# Side-chain replacements in a nanobody designed against an ArsR-type protein

The target is a bacterial HTH ArsR-type domain-containing protein: MPTETTSQQELERTVDEMAARAGDVAKLLKAIGNERRLLVLCQLVGMGEASAGALGTTIGLSQSAMSQHLAVMREEGLLSTRREGTTIFYAIAEPKLTELMDTLHRLYCSPSAA

The starting binder is a 119-residue nanobody: EVQLQESGGGLVQAGGSLRLSCAASGRTFEIHSMGWFRQAPGKEREFVAEISLWVGSTYYADSVKGRFTISRDNAKNTVYLQMNSLKPEDTAVYYCAAVDVLKFRIGYWGQGTQVTVSS

The site spans two helical stretches of the target, Leu39 to Met47 and Thr98 to Cys109, and continues through Ser110, Pro111 and Ser112 near the C-terminus. Numbering is sequential along each chain, not by an antibody scheme. All structures and binding outcomes are computed, and none is measured. Each trial is compared with the parent sequence, the best design up to that point, and replacements are always in the binder.

## Contacts with target Asp102

Trial 1 makes Val55Gly in CDR2, where valine packs against target Glu99 and Asp102. The variant ranks far lower, and no reliable complex is predicted. Glycine probably leaves these contacts unfilled and loosens the loop.

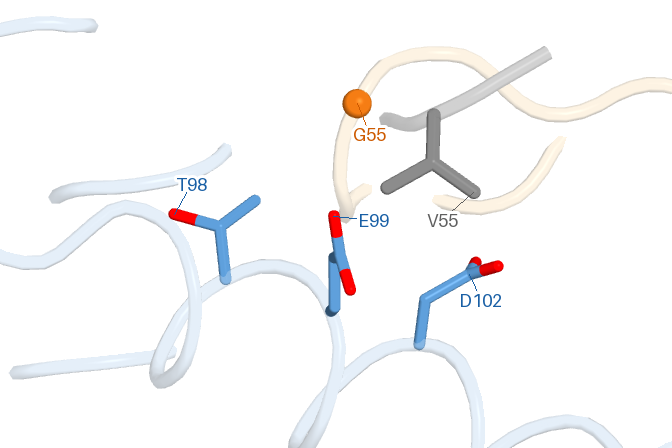
Val55Gly near target Thr98, Glu99 and Asp102, with the old side chain gray, the new one orange and target residues blue, as in all close-ups. Each close-up shows one of several predicted models, with close polar atoms joined by dashes; the text counts only contacts that most of the models share.

In trial 2, His32Asn replaces a CDR1 histidine that hydrogen-bonds to target Asp102 and lies against His105 and Arg106. Computed binding drops sharply, and the binder has no well-defined placement. The smaller amide may be unable to supply both the bond and the ring's packing.

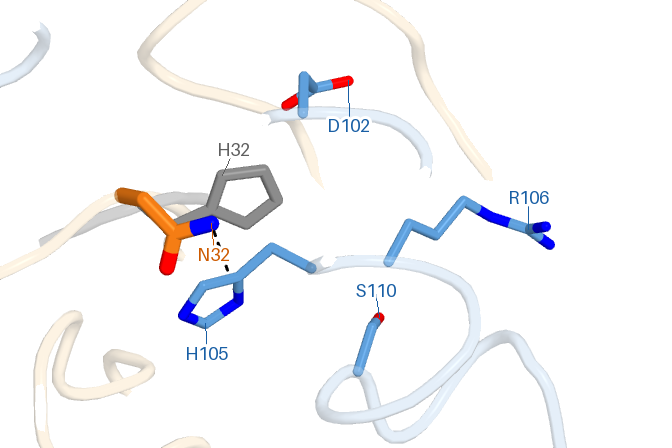
His32Asn with target Asp102, His105, Arg106 and Ser110.

## The target's C-terminal segment

Trial 3 combines Glu50Pro in CDR2 with Ile106Thr in CDR3. The glutamate hydrogen-bonds to target Ser110 and Ser112, including the latter's backbone, and packs against Pro111 and Ser112; the isoleucine also meets Pro111. Predicted binding is greatly reduced, with no dependable arrangement of the chains. Proline cannot make those side-chain bonds and threonine offers less nonpolar surface, so either could be responsible.

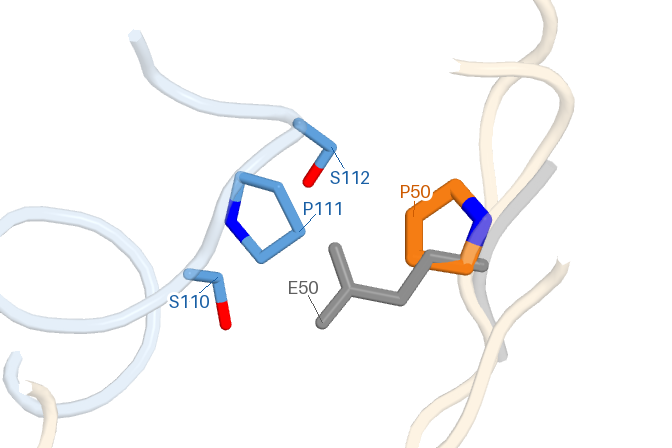
Glu50Pro, overlaid on the parent pose, with target Ser110, Pro111 and Ser112.

Trial 4, Glu50Asp, shortens the same serine-bonding side chain while keeping its charge. The modelled interaction gets weaker. Asp50 forms a salt bridge with target Arg106 in place of the serine bonds. Binder Ser57 also bonds to Arg106 and binder Phe29 reaches Gly46, but binder His32, Phe47 and Phe104 lose their packing on target Arg106, Pro111 and Leu39, respectively. Reaching the serines appears to matter more than charge alone.

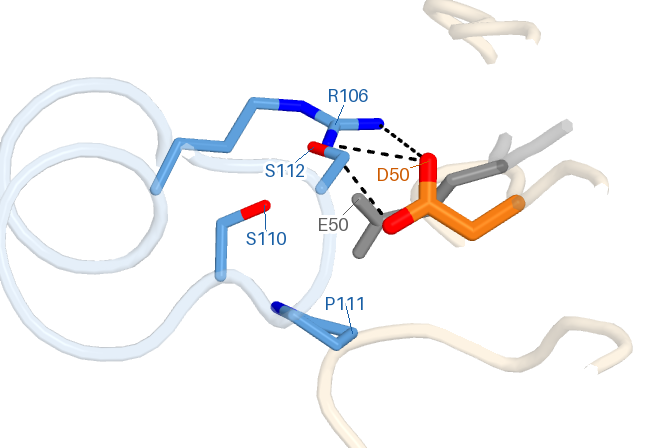
Glu50Asp with target Arg106, Ser110, Pro111 and Ser112.

## Loop contacts along the two helices

In trial 5, Phe104Gly removes a CDR3 ring that rests on target Leu39, His105 and Cys109. Computed binding goes up substantially, and this variant becomes the parent sequence. Gly104 only grazes target His105, Tyr108 and Cys109, so new contacts do not explain the gain. The ring may have crowded the interface, or glycine may let the loop settle more comfortably.

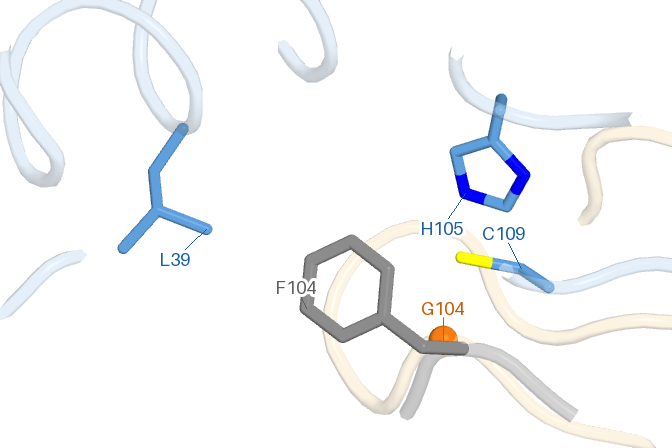
Phe104Gly with target Leu39, His105 and Cys109.

Trial 6 makes Ser52Thr at a CDR2 serine that hydrogen-bonds to target Asp102. The design ranks much lower and yields no convincing complex. Since threonine keeps the hydroxyl, its extra methyl group probably does not fit or misdirects the bond.

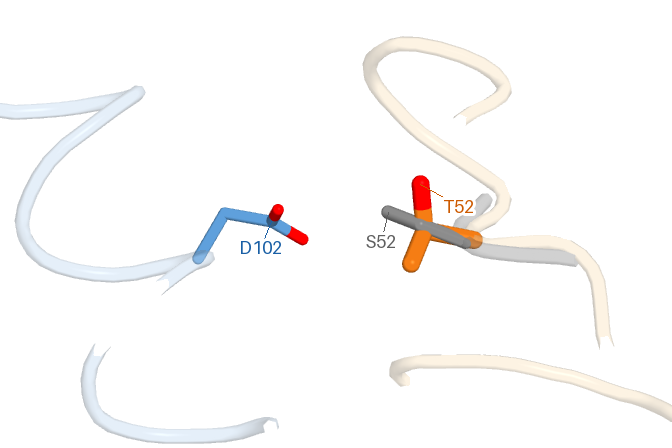
Ser52Thr, overlaid on the parent pose, beside target Asp102.

Trial 7 pairs two CDR1 replacements, Phe29Asn and Met34Ile. The phenylalanine packs against target Met47, while the methionine has no persistent target contact. Predicted binding is improved, and both are carried into the parent sequence. Asn29 still meets Met47, and Ile34 likewise stays off the target. The contacts do not account for the improvement, and neither replacement can be credited alone.

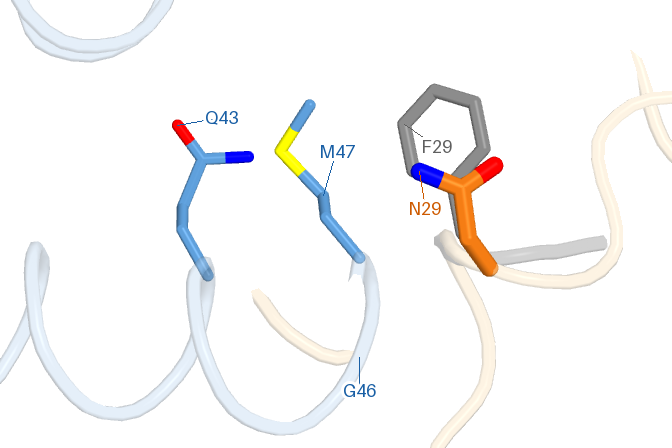
Phe29Asn with target Gln43, Gly46 and Met47.

Trial 8 introduces Val99Ser in CDR3, where valine sits against target Cys109. This is expected to reduce affinity considerably. Ser99 contacts target Ser110 instead. Binder His32 and the backbone of binder Asp100 gain hydrogen bonds to target His105, while binder Glu50 and Tyr59 stop packing on Ser112. Valine's particular nonpolar shape may help hold this end of the interface in position.

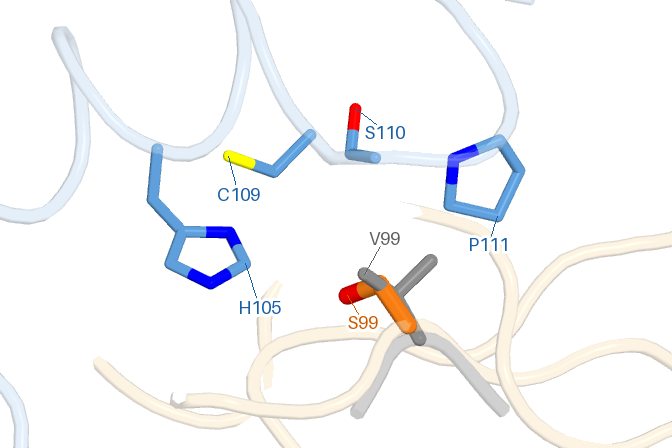
Val99Ser with target His105, Cys109, Ser110 and Pro111.

## The surface around target His105 and Arg106

Trial 9 combines Tyr59Gly in CDR2 with Leu102Ser in CDR3. The tyrosine packs on target Arg106 and Ser112, and the leucine on Gln43. The variant falls far below the parent sequence, and its docking is uncertain. Both replacements remove packing surface, but their effects cannot be separated.

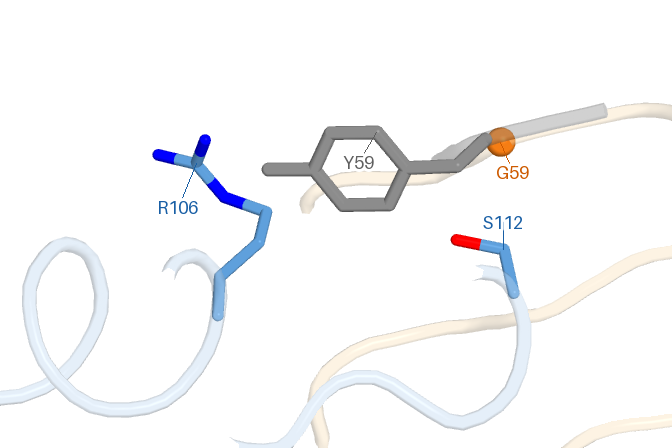
Tyr59Gly with target Arg106 and Ser112.

Trial 10 tests His32Asn in the current parent sequence, where histidine still bonds to target Asp102 and packs on His105 and Arg106. The modelled interaction gets much weaker. This time a complex is predicted, in which Asn32 bonds to and packs against target His105 but loses Asp102 and Arg106. Both trials suggest that asparagine cannot span these neighbours as histidine does.

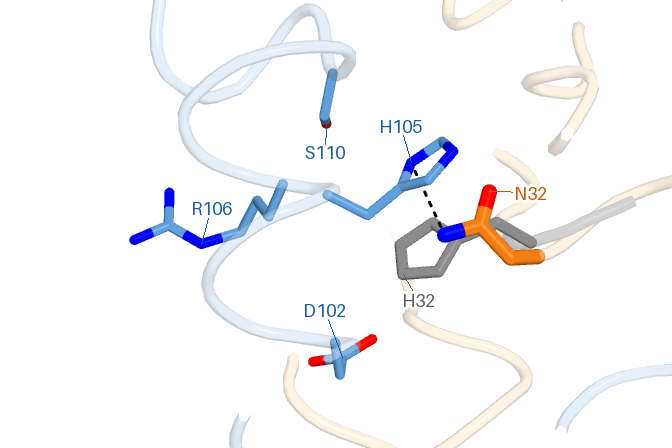
His32Asn in trial 10, with target Asp102, His105, Arg106 and Ser110.

In trial 11, Leu102Lys and Gly104Lys alter the CDR3 leucine against target Gln43 and the glycine that brushes Tyr108 and Cys109. Computed binding goes down steeply, with no trustworthy binding geometry. Lysine could restore unwanted bulk at position 104, and either new charge could be poorly accommodated.

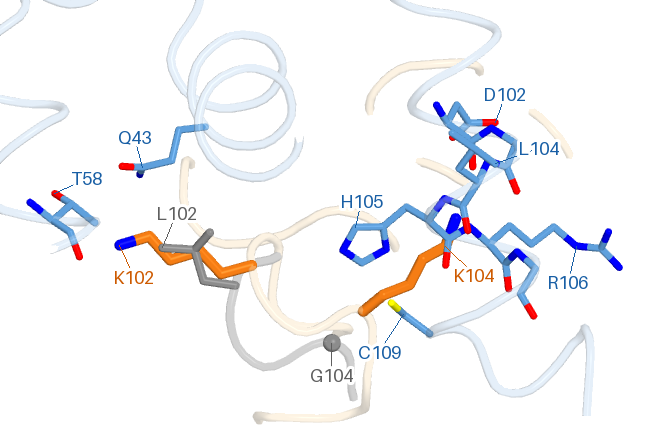
Leu102Lys and Gly104Lys, overlaid on the parent pose, with nearby target residues including Gln43, His105 and Cys109.

Trial 12 makes Tyr59Lys and Arg105Leu. The tyrosine lies on target Arg106 and Ser112, whereas the CDR3 arginine only skims Cys109. The pair ranks far lower, and the chains find no reliable fit. Losing the ring and placing a positive charge near target Arg106 are plausible causes, although Arg105Leu may contribute.

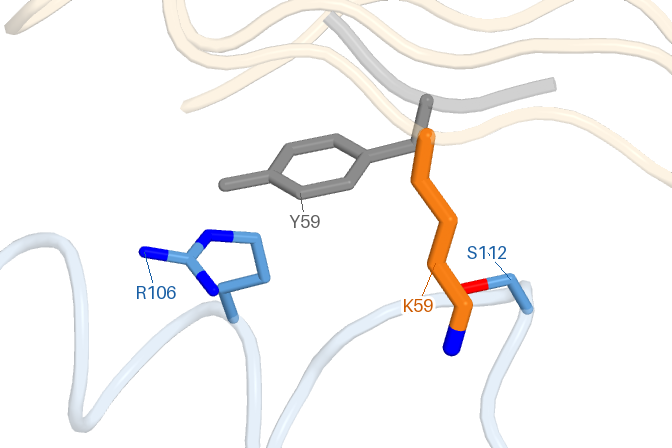
Tyr59Lys with target Arg106 and Ser112.

Trial 13 pairs Ser57Gly, at a CDR2 serine in marginal contact with target Asp102, with Tyr59Asp, at the same ring against Arg106 and Ser112. Predicted binding is strongly reduced. Gly57 makes no lasting contact, and Asp59 hydrogen-bonds to target Ser112 without engaging Arg106. Binder Val99 gains target Pro111, but binder Phe47 loses it, and binder Glu50 loses its packing on Ser112 and its bond to that backbone. Tyrosine's broad ring may support this region, though no trial changes it alone.

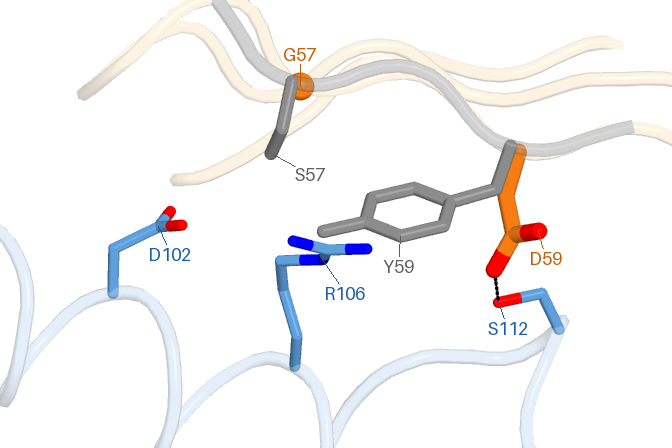
Tyr59Asp and Ser57Gly with target Asp102, Arg106 and Ser112.

## Between the helices and toward the C-terminus

Trial 14 combines Trp54Leu and Val99Leu. The CDR2 tryptophan bridges both target helices, touching Cys42, Val45, Met101, Asp102 and His105, and the valine meets Cys109. A large reduction in affinity is expected, and the complex is not modelled with confidence. Leucine may be too small to replace the indole, too large to replace the valine, or both.

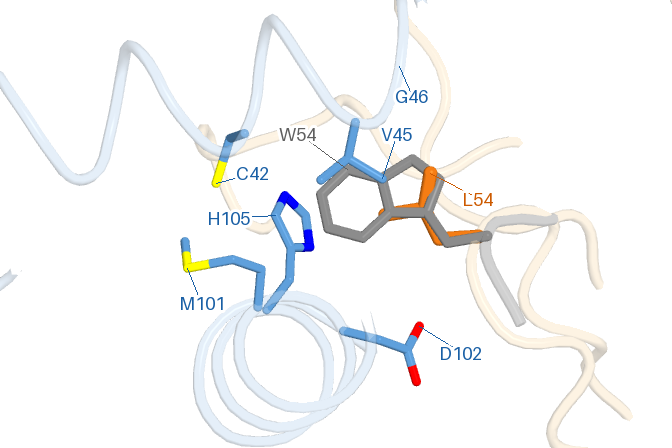
Trp54Leu, overlaid on the parent pose, with target Cys42, Val45, Gly46, Met101, Asp102 and His105.

In trial 15, Glu50Tyr and Val99Thr replace the glutamate bonded to target Ser110 and Ser112 and the valine against Cys109. The design ranks much lower, with its position on the target unresolved. Tyrosine is unlikely to reproduce the carboxylate's bonds, and threonine adds polarity to a nonpolar contact; either may contribute.

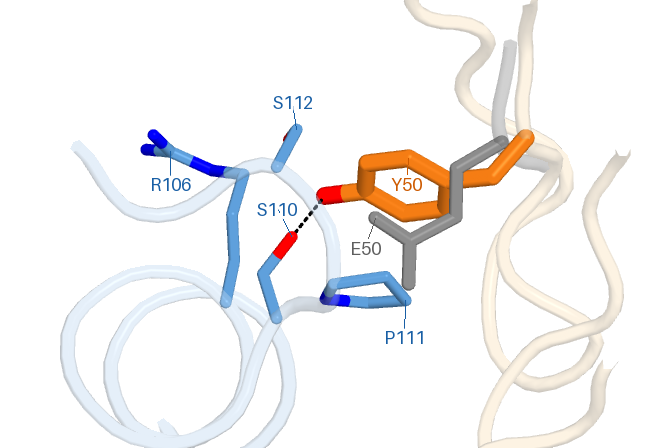
Glu50Tyr with target Arg106, Ser110, Pro111 and Ser112.

Trial 16 makes Val101Leu in CDR3. The valine packs on target Cys42, and its backbone hydrogen-bonds to His105. The modelled interaction weakens greatly. Leu101 keeps both contacts, so they do not explain the result. The longer side chain may fit less well, or valine's branching near the backbone may help shape the loop.

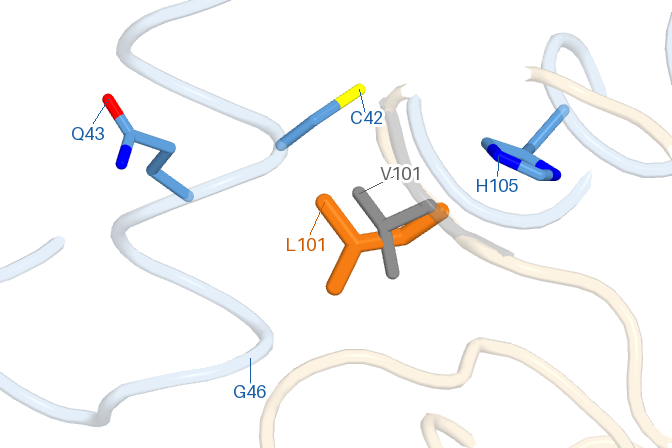
Val101Leu with target Cys42, Gln43, Gly46 and His105.

Trial 17 pairs Glu50Met, again at the partner of target Ser110 and Ser112, with Asp100Gln, at a CDR3 residue that lightly touches target His105. Computed binding goes far down, and no credible complex emerges. Methionine has roughly glutamate's reach but lacks its carboxylate, a likely cost, though Asp100Gln may share responsibility.

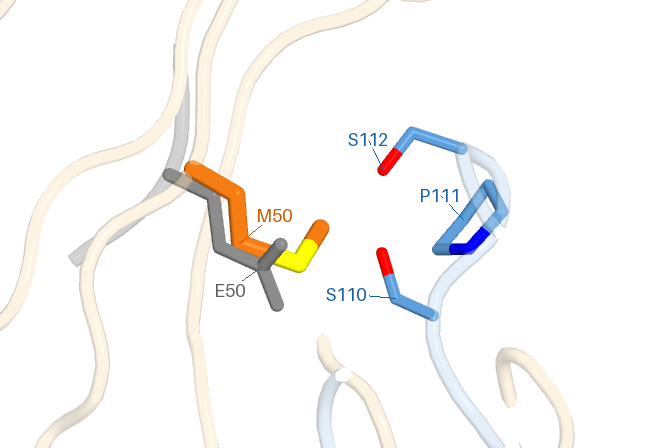
Glu50Met with target Ser110, Pro111 and Ser112.

## The interface as a whole

The best design comes from trial 7 and carries Phe29Asn, Met34Ile and Phe104Gly. It ranks far higher than the starting nanobody, and its interface is predicted with confidence.

Its sequence is: EVQLQESGGGLVQAGGSLRLSCAASGRTNEIHSIGWFRQAPGKEREFVAEISLWVGSTYYADSVKGRFTISRDNAKNTVYLQMNSLKPEDTAVYYCAAVDVLKGRIGYWGQGTQVTVSS

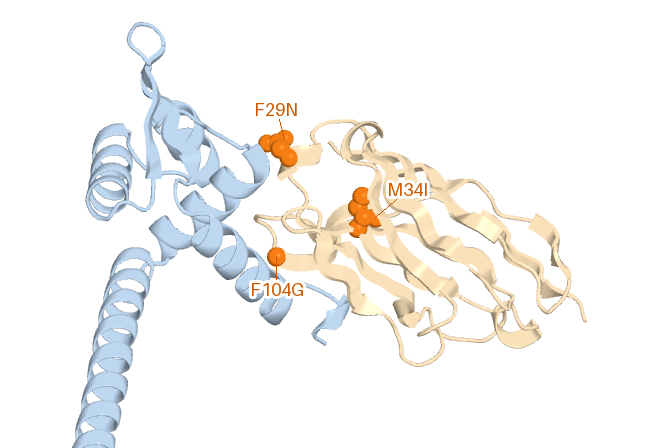
The whole final complex, with the target pale blue, the binder pale orange and side chains that differ from the start as orange spheres.

Around target Asp102, the predictions favor closely fitted hydrogen-bond donors, binder His32 and Ser52, with Val55 packing alongside. At target Ser110 and Ser112, they favor a carboxylate with the reach of binder Glu50, while framework Phe37 and Phe47 cover target Pro111. Compact nonpolar side chains suit the target's cysteines, with binder Val99 on Cys109 and Val101 on Cys42. Binder Trp54 between the helices, Tyr59 against target Arg106 and Leu102 against Gln43 also appear worth keeping, although each is changed only in combination.

The predictions favor glycine over a bulky side chain at binder position 104, and position 29 needs no ring when paired with Ile34. They disfavor trading established contacts for new polar bonds, and they argue against assuming that similar residues are interchangeable: Glu50Asp, Ser52Thr and Val101Leu each reduce predicted binding.